# Fitting a minibinder to an LLM class flavin-dependent oxidoreductase

The chemical problem here is to satisfy polar backbone and greasy side chains at once. This site on an LLM class flavin-dependent oxidoreductase offers strands that need hydrogen-bond partners, flanked by hydrophobic surfaces and scattered charges. All the structures and binding outcomes below are computer predictions, not measurements.

Target sequence: MAARSLLAKQTATLDRMSGGRFVFGVGIGGRADDHRAAGVPVSQRGRILDAQLGDLRRIWAGQAYRQSLIGPAPATVGGPRVLIGGFAPAALSRVARFADGFLCAAPLTWAGRLVGTVRDQWAEAGRPGRPRLVCQINVAIGPASVIDRARQAIGSYYAFVDRPDHRPGPITDPVRLAETVAAYREFGADELMLYCWADDPHQVEALAPLLTAGPAISPGTP

Starting 63-residue minibinder: MEFDIDDLREEDFRPRGRLRLFYDMDAGRIVQVFLADPDGREFVFLNPGGQIIFVLRVPLRRR

Computed backbone of the complex, before any changes:
Amino acid sequence: MAARSLLAKQTATLDRMSGGRFVFGVGIGGRADDHRAAGVPVSQRGRILDAQLGDLRRIWAGQAYRQSLIGPAPATVGGPRVLIGGFAPAALSRVARFADGFLCAAPLTWAGRLVGTVRDQWAEAGRPGRPRLVCQINVAIGPASVIDRARQAIGSYYAFVDRPDHRPGPITDPVRLAETVAAYREFGADELMLYCWADDPHQVEALAPLLTAGPAISPGTP
Amino acid sequence: MEFDIDDLREEDFRPRGRLRLFYDMDAGRIVQVFLADPDGREFVFLNPGGQIIFVLRVPLRRR
Repeated sequence: MAARSLLAKQTATLDRMSGGRFVFGVGIGGRADDHRAAGVPVSQRGRILDAQLGDLRRIWAGQAYRQSLIGPAPATVGGPRVLIGGFAPAALSRVARFADGFLCAAPLTWAGRLVGTVRDQWAEAGRPGRPRLVCQINVAIGPASVIDRARQAIGSYYAFVDRPDHRPGPITDPVRLAETVAAYREFGADELMLYCWADDPHQVEALAPLLTAGPAISPGTP
Repeated sequence: MEFDIDDLREEDFRPRGRLRLFYDMDAGRIVQVFLADPDGREFVFLNPGGQIIFVLRVPLRRR
């Protein structure tokens, strides 16, 4: 389709414009009625996505698409870095097949199943090393009114999630935040993205230790 | 508010090159754009809604 060649051009252009520092995160929408609103059955959308990802990889590599070369070439050999998200087995299988890493939004209580599946499939596909693991959480630290506004904003953004118990609430306590970061480190995440919904100095103060956290290596360091 | 990939310009990247997108391949649209300001602070633009949220990327070291 023309949309596949356009997306490949656009992402290659972004990769060139950024000097090879562009990261392309990919997923399917969150629920079946979103898919139905797009007019395509869920099972067919998985096959279409696989074809789209394959086509992107071929175009980025400089292979002909419909007997034509699609330019410009990306700055990064093989194309921009790709992270794939999702929860369903089909989504997880795409990481080893098409990606450089997994974008995991699942809470720690059940993220282990997803990451385990991704890592097993990575090894089974003969991929070297391990997939990059990027996780994300919501944070809102400040007075109660600031937290309440943050909860409302988060709720509005995630209103499409059918299971209210699956909607991500924010970490609101600095001690809990520190514990959570440590838990993600122990879990083996390579990166944790903190979405910081509060506009408040207390949040800035709570985040400061995370900017400097790490083992003391230099003599005389506090 | 909605973003398209063509709305991004070269000046959005050159000083720092910190671009990450989350793209819904089924819907054919951007759902999040991560950019840095001149001071190196990182933000995400959320689609839909047009909210702009401060983002802190915490590298997690194993050793």

Initially, the binder's first strand pairs with the target's Val23 to Gly27, and its fourth with the target's Asp190 to Cys196. Every swap is in the binder, and each design is built on the running best and compared with it.

## D4E, R16F, L60I

Under these three swaps, predicted interaction with the target is about unchanged, so none is carried forward. Binder loop positions 4 and 16 hardly reach the target. On the fourth strand, Ile60 keeps leucine's packing against the target's Tyr184, Arg185, Ala189 and Leu192, suggesting that a similarly sized hydrophobe can substitute.

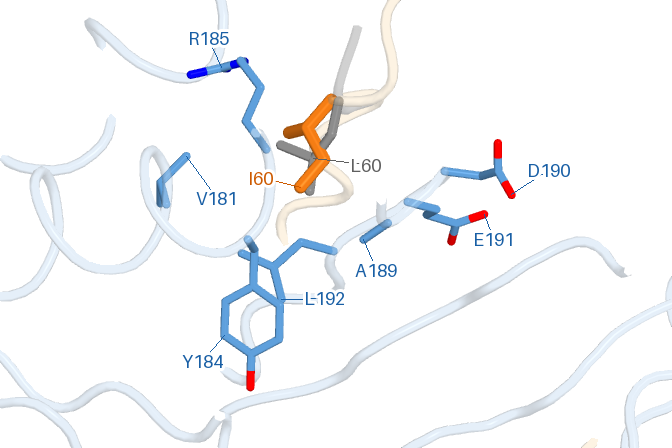
L60I beside the target's Tyr184, Arg185 and Leu192, with the old side chain gray, the new one orange and target residues blue. These views use one predicted model apiece and draw its polar contacts as dashes; the discussion ignores those that don't recur across predictions.

## I5S, F34M, I53M, R61Y

If this set is introduced, the predicted verdict is severe impairment, with no reliable pose. In the running best, binder Ile5 covers the target's Leu14, while Phe34 and Ile53 lean on the target's Tyr195; binder Arg61 has no steady partner. Disturbing these hydrophobic contacts together may be too much.

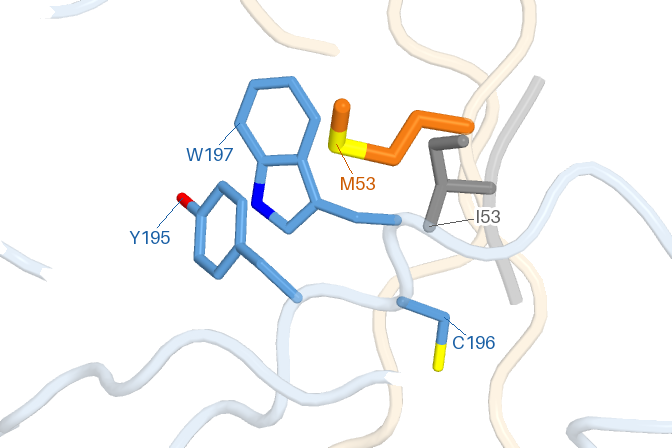
I53M near the target's Tyr195, Cys196 and Trp197.

## I5V, L21A, L60F, R62P

If the binder takes on these swaps, engagement will likely be badly impaired, and the model cannot place it confidently. I5V and L21A shorten side chains that touch the target's Leu14 and Phe22, respectively. L60F adds a ring on the fourth strand, and R62P stiffens the tail. No individual culprit can be identified.

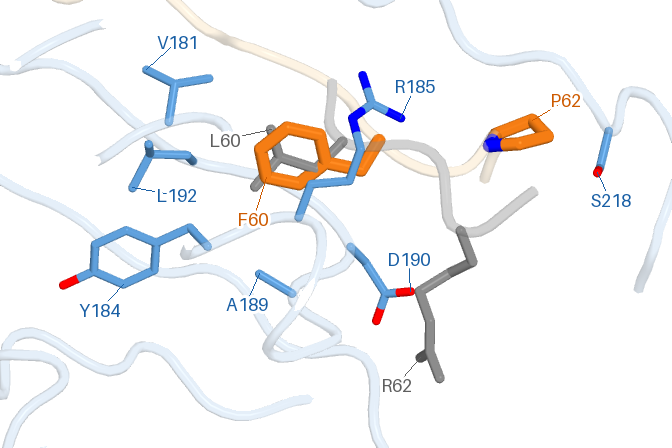
L60F and R62P with the target's Tyr184, Arg185, Asp190 and Ser218.

## R16Y, R20L, Q32F, F54T

Against the target, this variant is predicted to perform far worse than the running best. Binder Tyr16 gains a backbone hydrogen bond to the target's Arg21, but Leu20 gives up the salt bridge to the target's Glu191. Binder Phe32 cannot make glutamine's hydrogen bonds to the target's Tyr157 and Tyr195, a plausible cost. Binder Thr54 keeps its backbone pairing but loses packing on the target's Leu207.

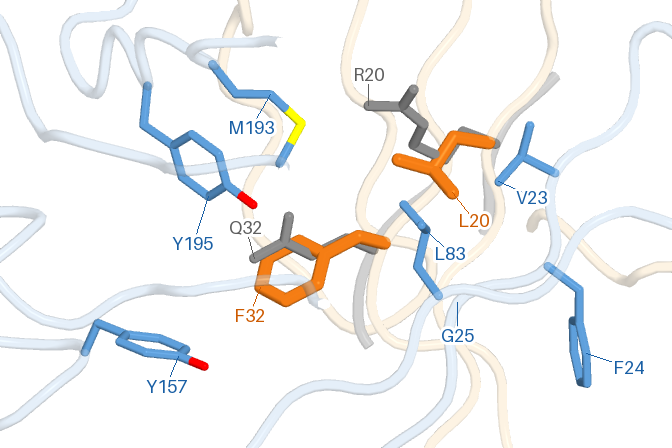
R20L and Q32F among the target's Val23, Tyr157, Met193 and Tyr195.

## R16G, D24P, L56E

Should the binder carry these swaps, its predicted affinity falls steeply, leaving no trustworthy pose. R16G is peripheral, but D24P puts proline into the first strand, where aspartate bonds to the target's Gly29 backbone. L56E puts a charge where leucine meets the target's Leu194, Leu207 and Leu211. Either could plausibly disrupt docking.

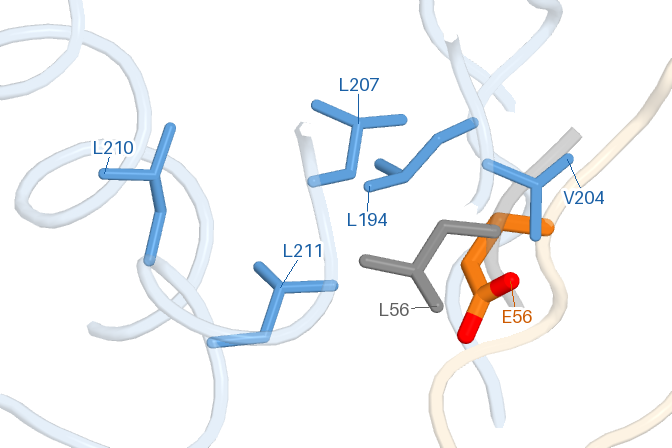
L56E beside the target's Leu194, Leu207 and Leu211.

## R16Y, L46A, L60I, R62T

Under this combination, the modelled interaction is disfavoured. Binder positions 16 and 62 make no steady contact, and Ile60 keeps most of its packing but loses the backbone bond to the target's Asp190. On the third strand, alanine cannot reach the target's Tyr157 and Trp197 as Leu46 does. Since L60I is tolerated earlier, L46A is a reasonable suspect.

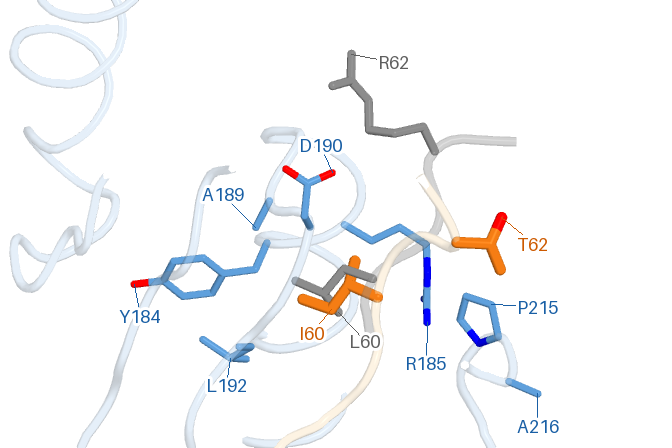
L60I and R62T with the target's Tyr184, Asp190 and Pro215.

## F13I, L19V, R20A, L60W

If these swaps are introduced, the predicted verdict is improvement, and they enter the running best. Binder Trp60 keeps leucine's contacts and also reaches the target's Val181, suggesting room for a broad ring. The smaller Ile13 and Val19 leave the target's Leu14, though Val19 holds the strand pairing. Binder Ala20 loses the salt bridge to the target's Glu191, while binder Arg57 gains one. Tryptophan is an appealing explanation, but it is not tested alone.

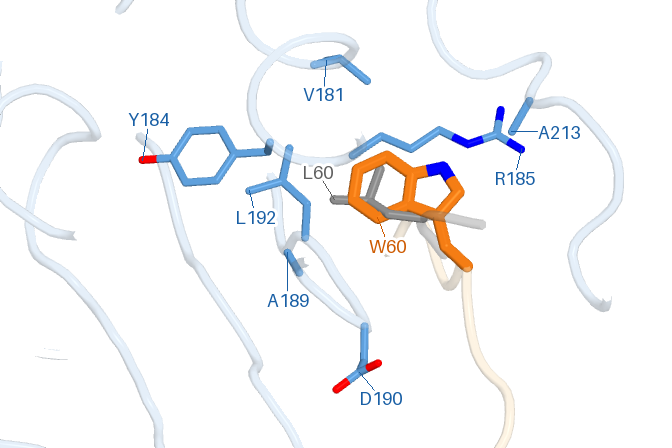
L60W among the target's Val181, Tyr184, Arg185 and Leu192.

## V19L, L46I, Q51Y

If the binder takes on this trio, engagement will likely suffer greatly, and no convincing pose emerges. V19L restores the starting residue beside the target's Phe22. L46I and Q51Y change branching and bulk next to the target's Tyr157 and Trp197, which might upset the fit against those rings.

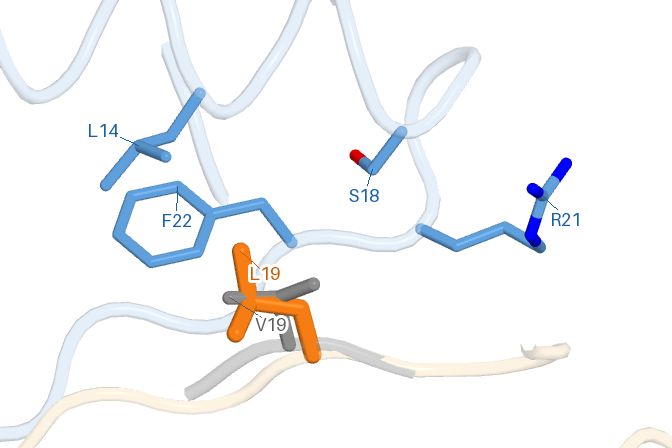
V19L near the target's Leu14, Ser18 and Phe22.

## D6E, R16F, L46I, Q51L

Against the target, this design is computed to fare far worse than the running best, with its placement uncertain. D6E lengthens a loop side chain bonded to the target's Gln10, and R16F is peripheral. As in the previous design, binder positions 46 and 51 change together, casting suspicion on that corner without separating them.

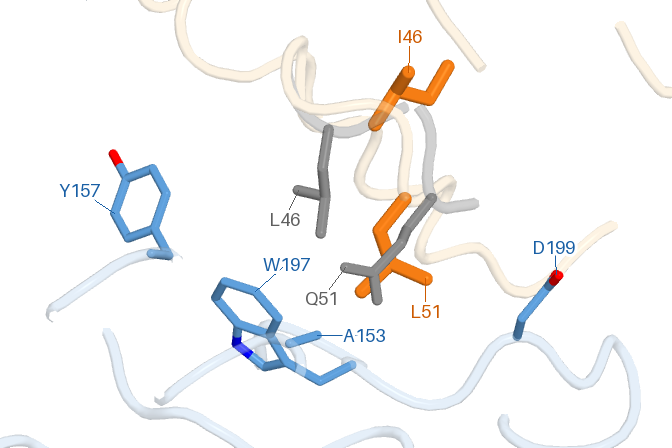
Q51L and L46I near the target's Ala153, Tyr157 and Trp197.

## P15D, R16M, D26G, L46P

Should the binder carry these swaps, its expected affinity drops sharply, and the model finds no dependable arrangement. P15D and R16M alter the loop beside the target's Arg21. D26G removes the carboxylate that pairs with the target's Arg45, and L46P puts proline into the third strand. Lost charge pairing and a distorted strand are both possible causes.

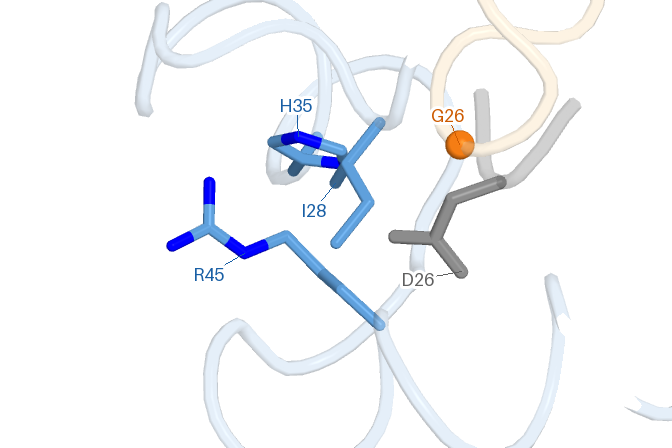
D26G beside the target's Ile28, His35 and Arg45.

## R9P, L21A, W60L

Under these swaps, interaction is predicted to be strongly disfavoured. Binder Leu60 no longer reaches the target's Val181, and Ala21 loses the target's Phe24 while keeping its backbone bonds. Binder Pro9 has no steady contact, and neighbouring Asp6 and Leu8 release the target's Gln10 and Leu14. Either the lost ring or a shifted loop could matter.

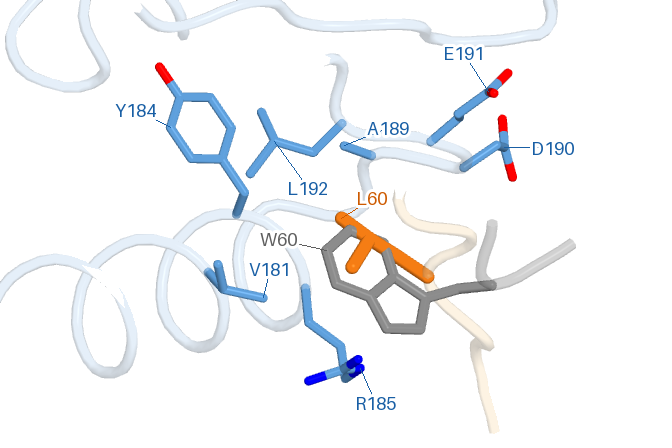
W60L among the target's Val181, Tyr184 and Leu192.

## L21A, P59L, R61Y

If this trio is introduced, the computed verdict is improvement, giving a new running best. Binder Ala21 again keeps its bonds to the target's Val23 and Gly25, so alanine is acceptable in this context. Binder Leu59 packs against the target's Glu191, and removing proline may ease the fourth strand's geometry. Binder Tyr61 moves to the target's Pro219, giving up a salt bridge with the target's Asp190 but escaping the like charge of its Arg130.

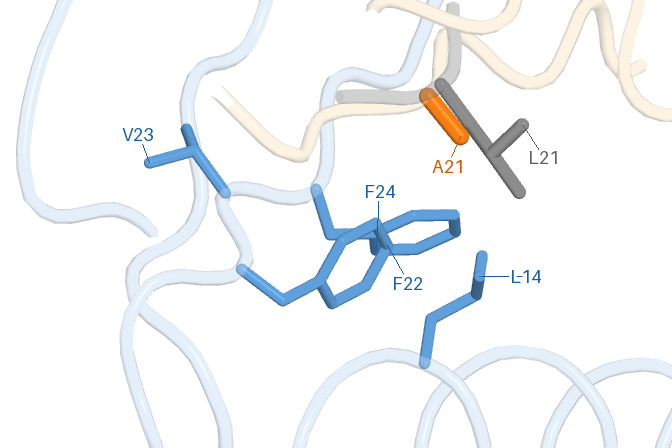
L21A beside the target's Phe22, Val23 and Phe24.

## R16K, Y23I, R57M, Y61W

If the binder takes on this set, engagement will likely be much weaker, with no credible pose. R16K is conservative, and Y61W enlarges a ring near the tail. R57M removes a positive charge beside the target's Glu191. Y23I removes the first-strand ring resting on the target's Leu7 and Phe24, which may be hard to replace.

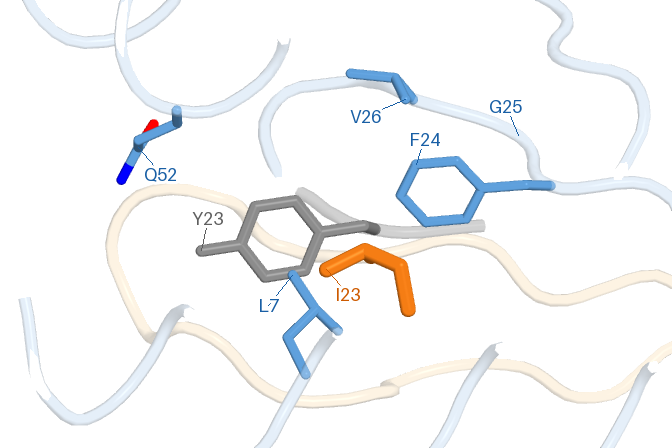
Y23I near the target's Leu7, Phe24 and Gln52.

## F22T, D24H, A27K, I53M

Against the target, this variant's predicted performance is far below the running best. Binder Thr22 only grazes a surface that phenylalanine covers, the target's Gly25 to Gly27 and Leu103. Binder His24 and Lys27 lose contact with the target's Arg31, and binder Asp26 loses its salt bridge to the target's Arg45. Binder Met53 retains its partners, so the damage probably lies around the first strand and following loop.

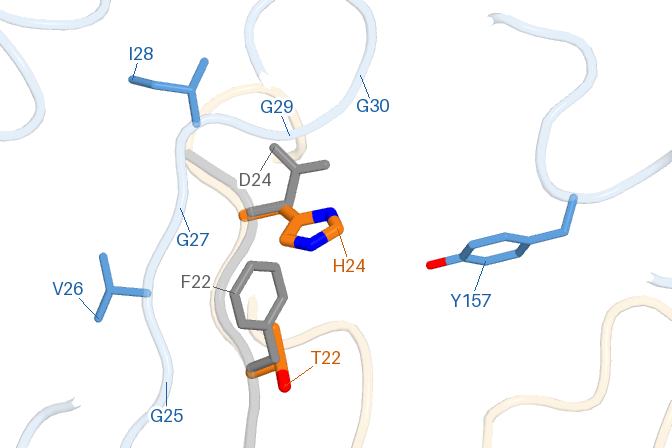
D24H and F22T along the target's Gly25 to Gly30.

## E10P, R14A, R16N, F54T

Should the binder carry these swaps, its predicted affinity rises, and they join the running best. Binder Pro10 and Asn16 remain peripheral, while Ala14 keeps the backbone bond to the target's Arg21. Binder Thr54, a good strand former, adds packing to the existing backbone bond with the target's Cys196. F54T also appears in a much poorer design, so context matters, and these small contact changes do not clearly explain the gain.

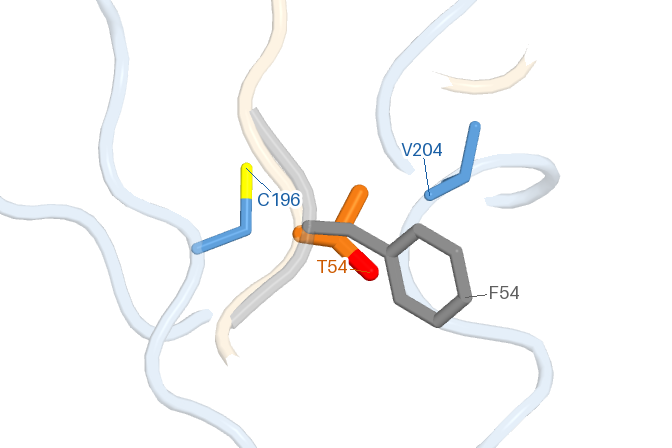
F54T beside the target's Cys196 and Val204.

## A14Y, A21S, F22M, L46V

Under these swaps, predicted interaction is heavily disfavoured. Binder Tyr14 loses the backbone bond to the target's Arg21, while Ser21 keeps alanine's contacts. Binder Met22 loses the target's Gly27, and Val46 loses the target's Trp197. Reduced coverage at those two positions would fit the earlier results.

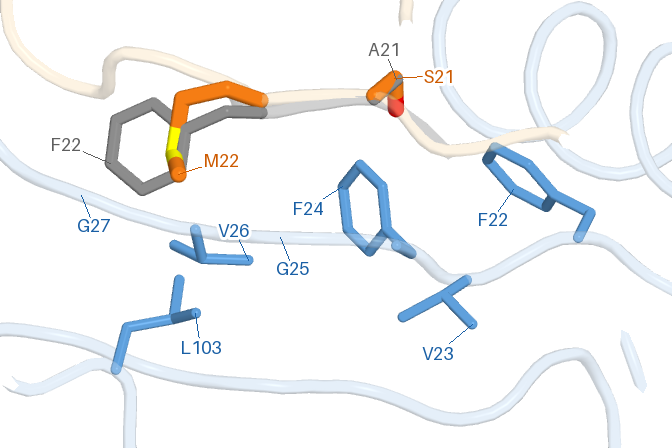
A21S and F22M along the target's Phe22 to Gly27, with Leu103.

## What this target wants

The best design carries E10P, F13I, R14A, R16N, L19V, R20A, L21A, F54T, P59L, L60W and R61Y. Its modelled interface is confident, and its predicted binding is far better than the start's.

Final sequence: MEFDIDDLRPEDIAPNGRVAAFYDMDAGRIVQVFLADPDGREFVFLNPGGQIITVLRVLWYRR

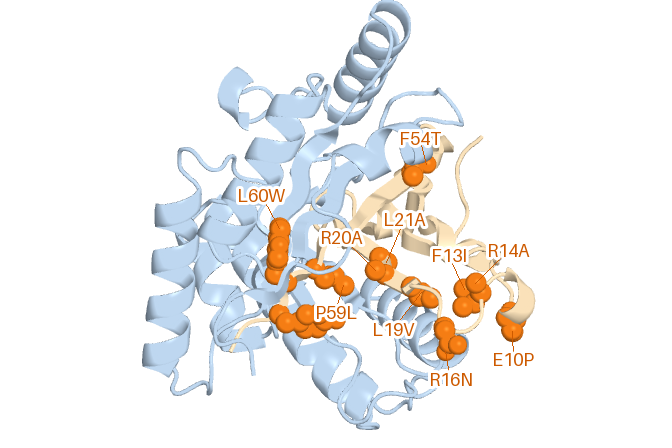
The final complex, with the target pale blue, the binder pale orange and side chains that differ from the start as orange spheres.

The predictions favor backbone pairing through binder positions 19 to 25 and 54 to 60. Small side chains suffice at 19 to 21 and 54. Larger hydrophobes appear useful elsewhere: binder Phe22 over the target's glycine-rich stretch, Tyr23 against its Leu7 and Phe24, Leu56 among its leucines, and Trp60 reaching its Val181. Binder Phe34, Leu46 and Ile53 cover the patch around the target's Tyr195 and Trp197, and every design that replaces Leu46 fares worse.

The favored polar pairings are binder Asp26 with the target's Arg45, Gln32 with its Tyr195, and Arg18 and Arg57 with its Glu191. The predictions argue against removing these partners, shrinking the main hydrophobes, placing charge at binder position 56 or adding proline to strands. Because swaps always come in groups, each single-position preference remains an inference.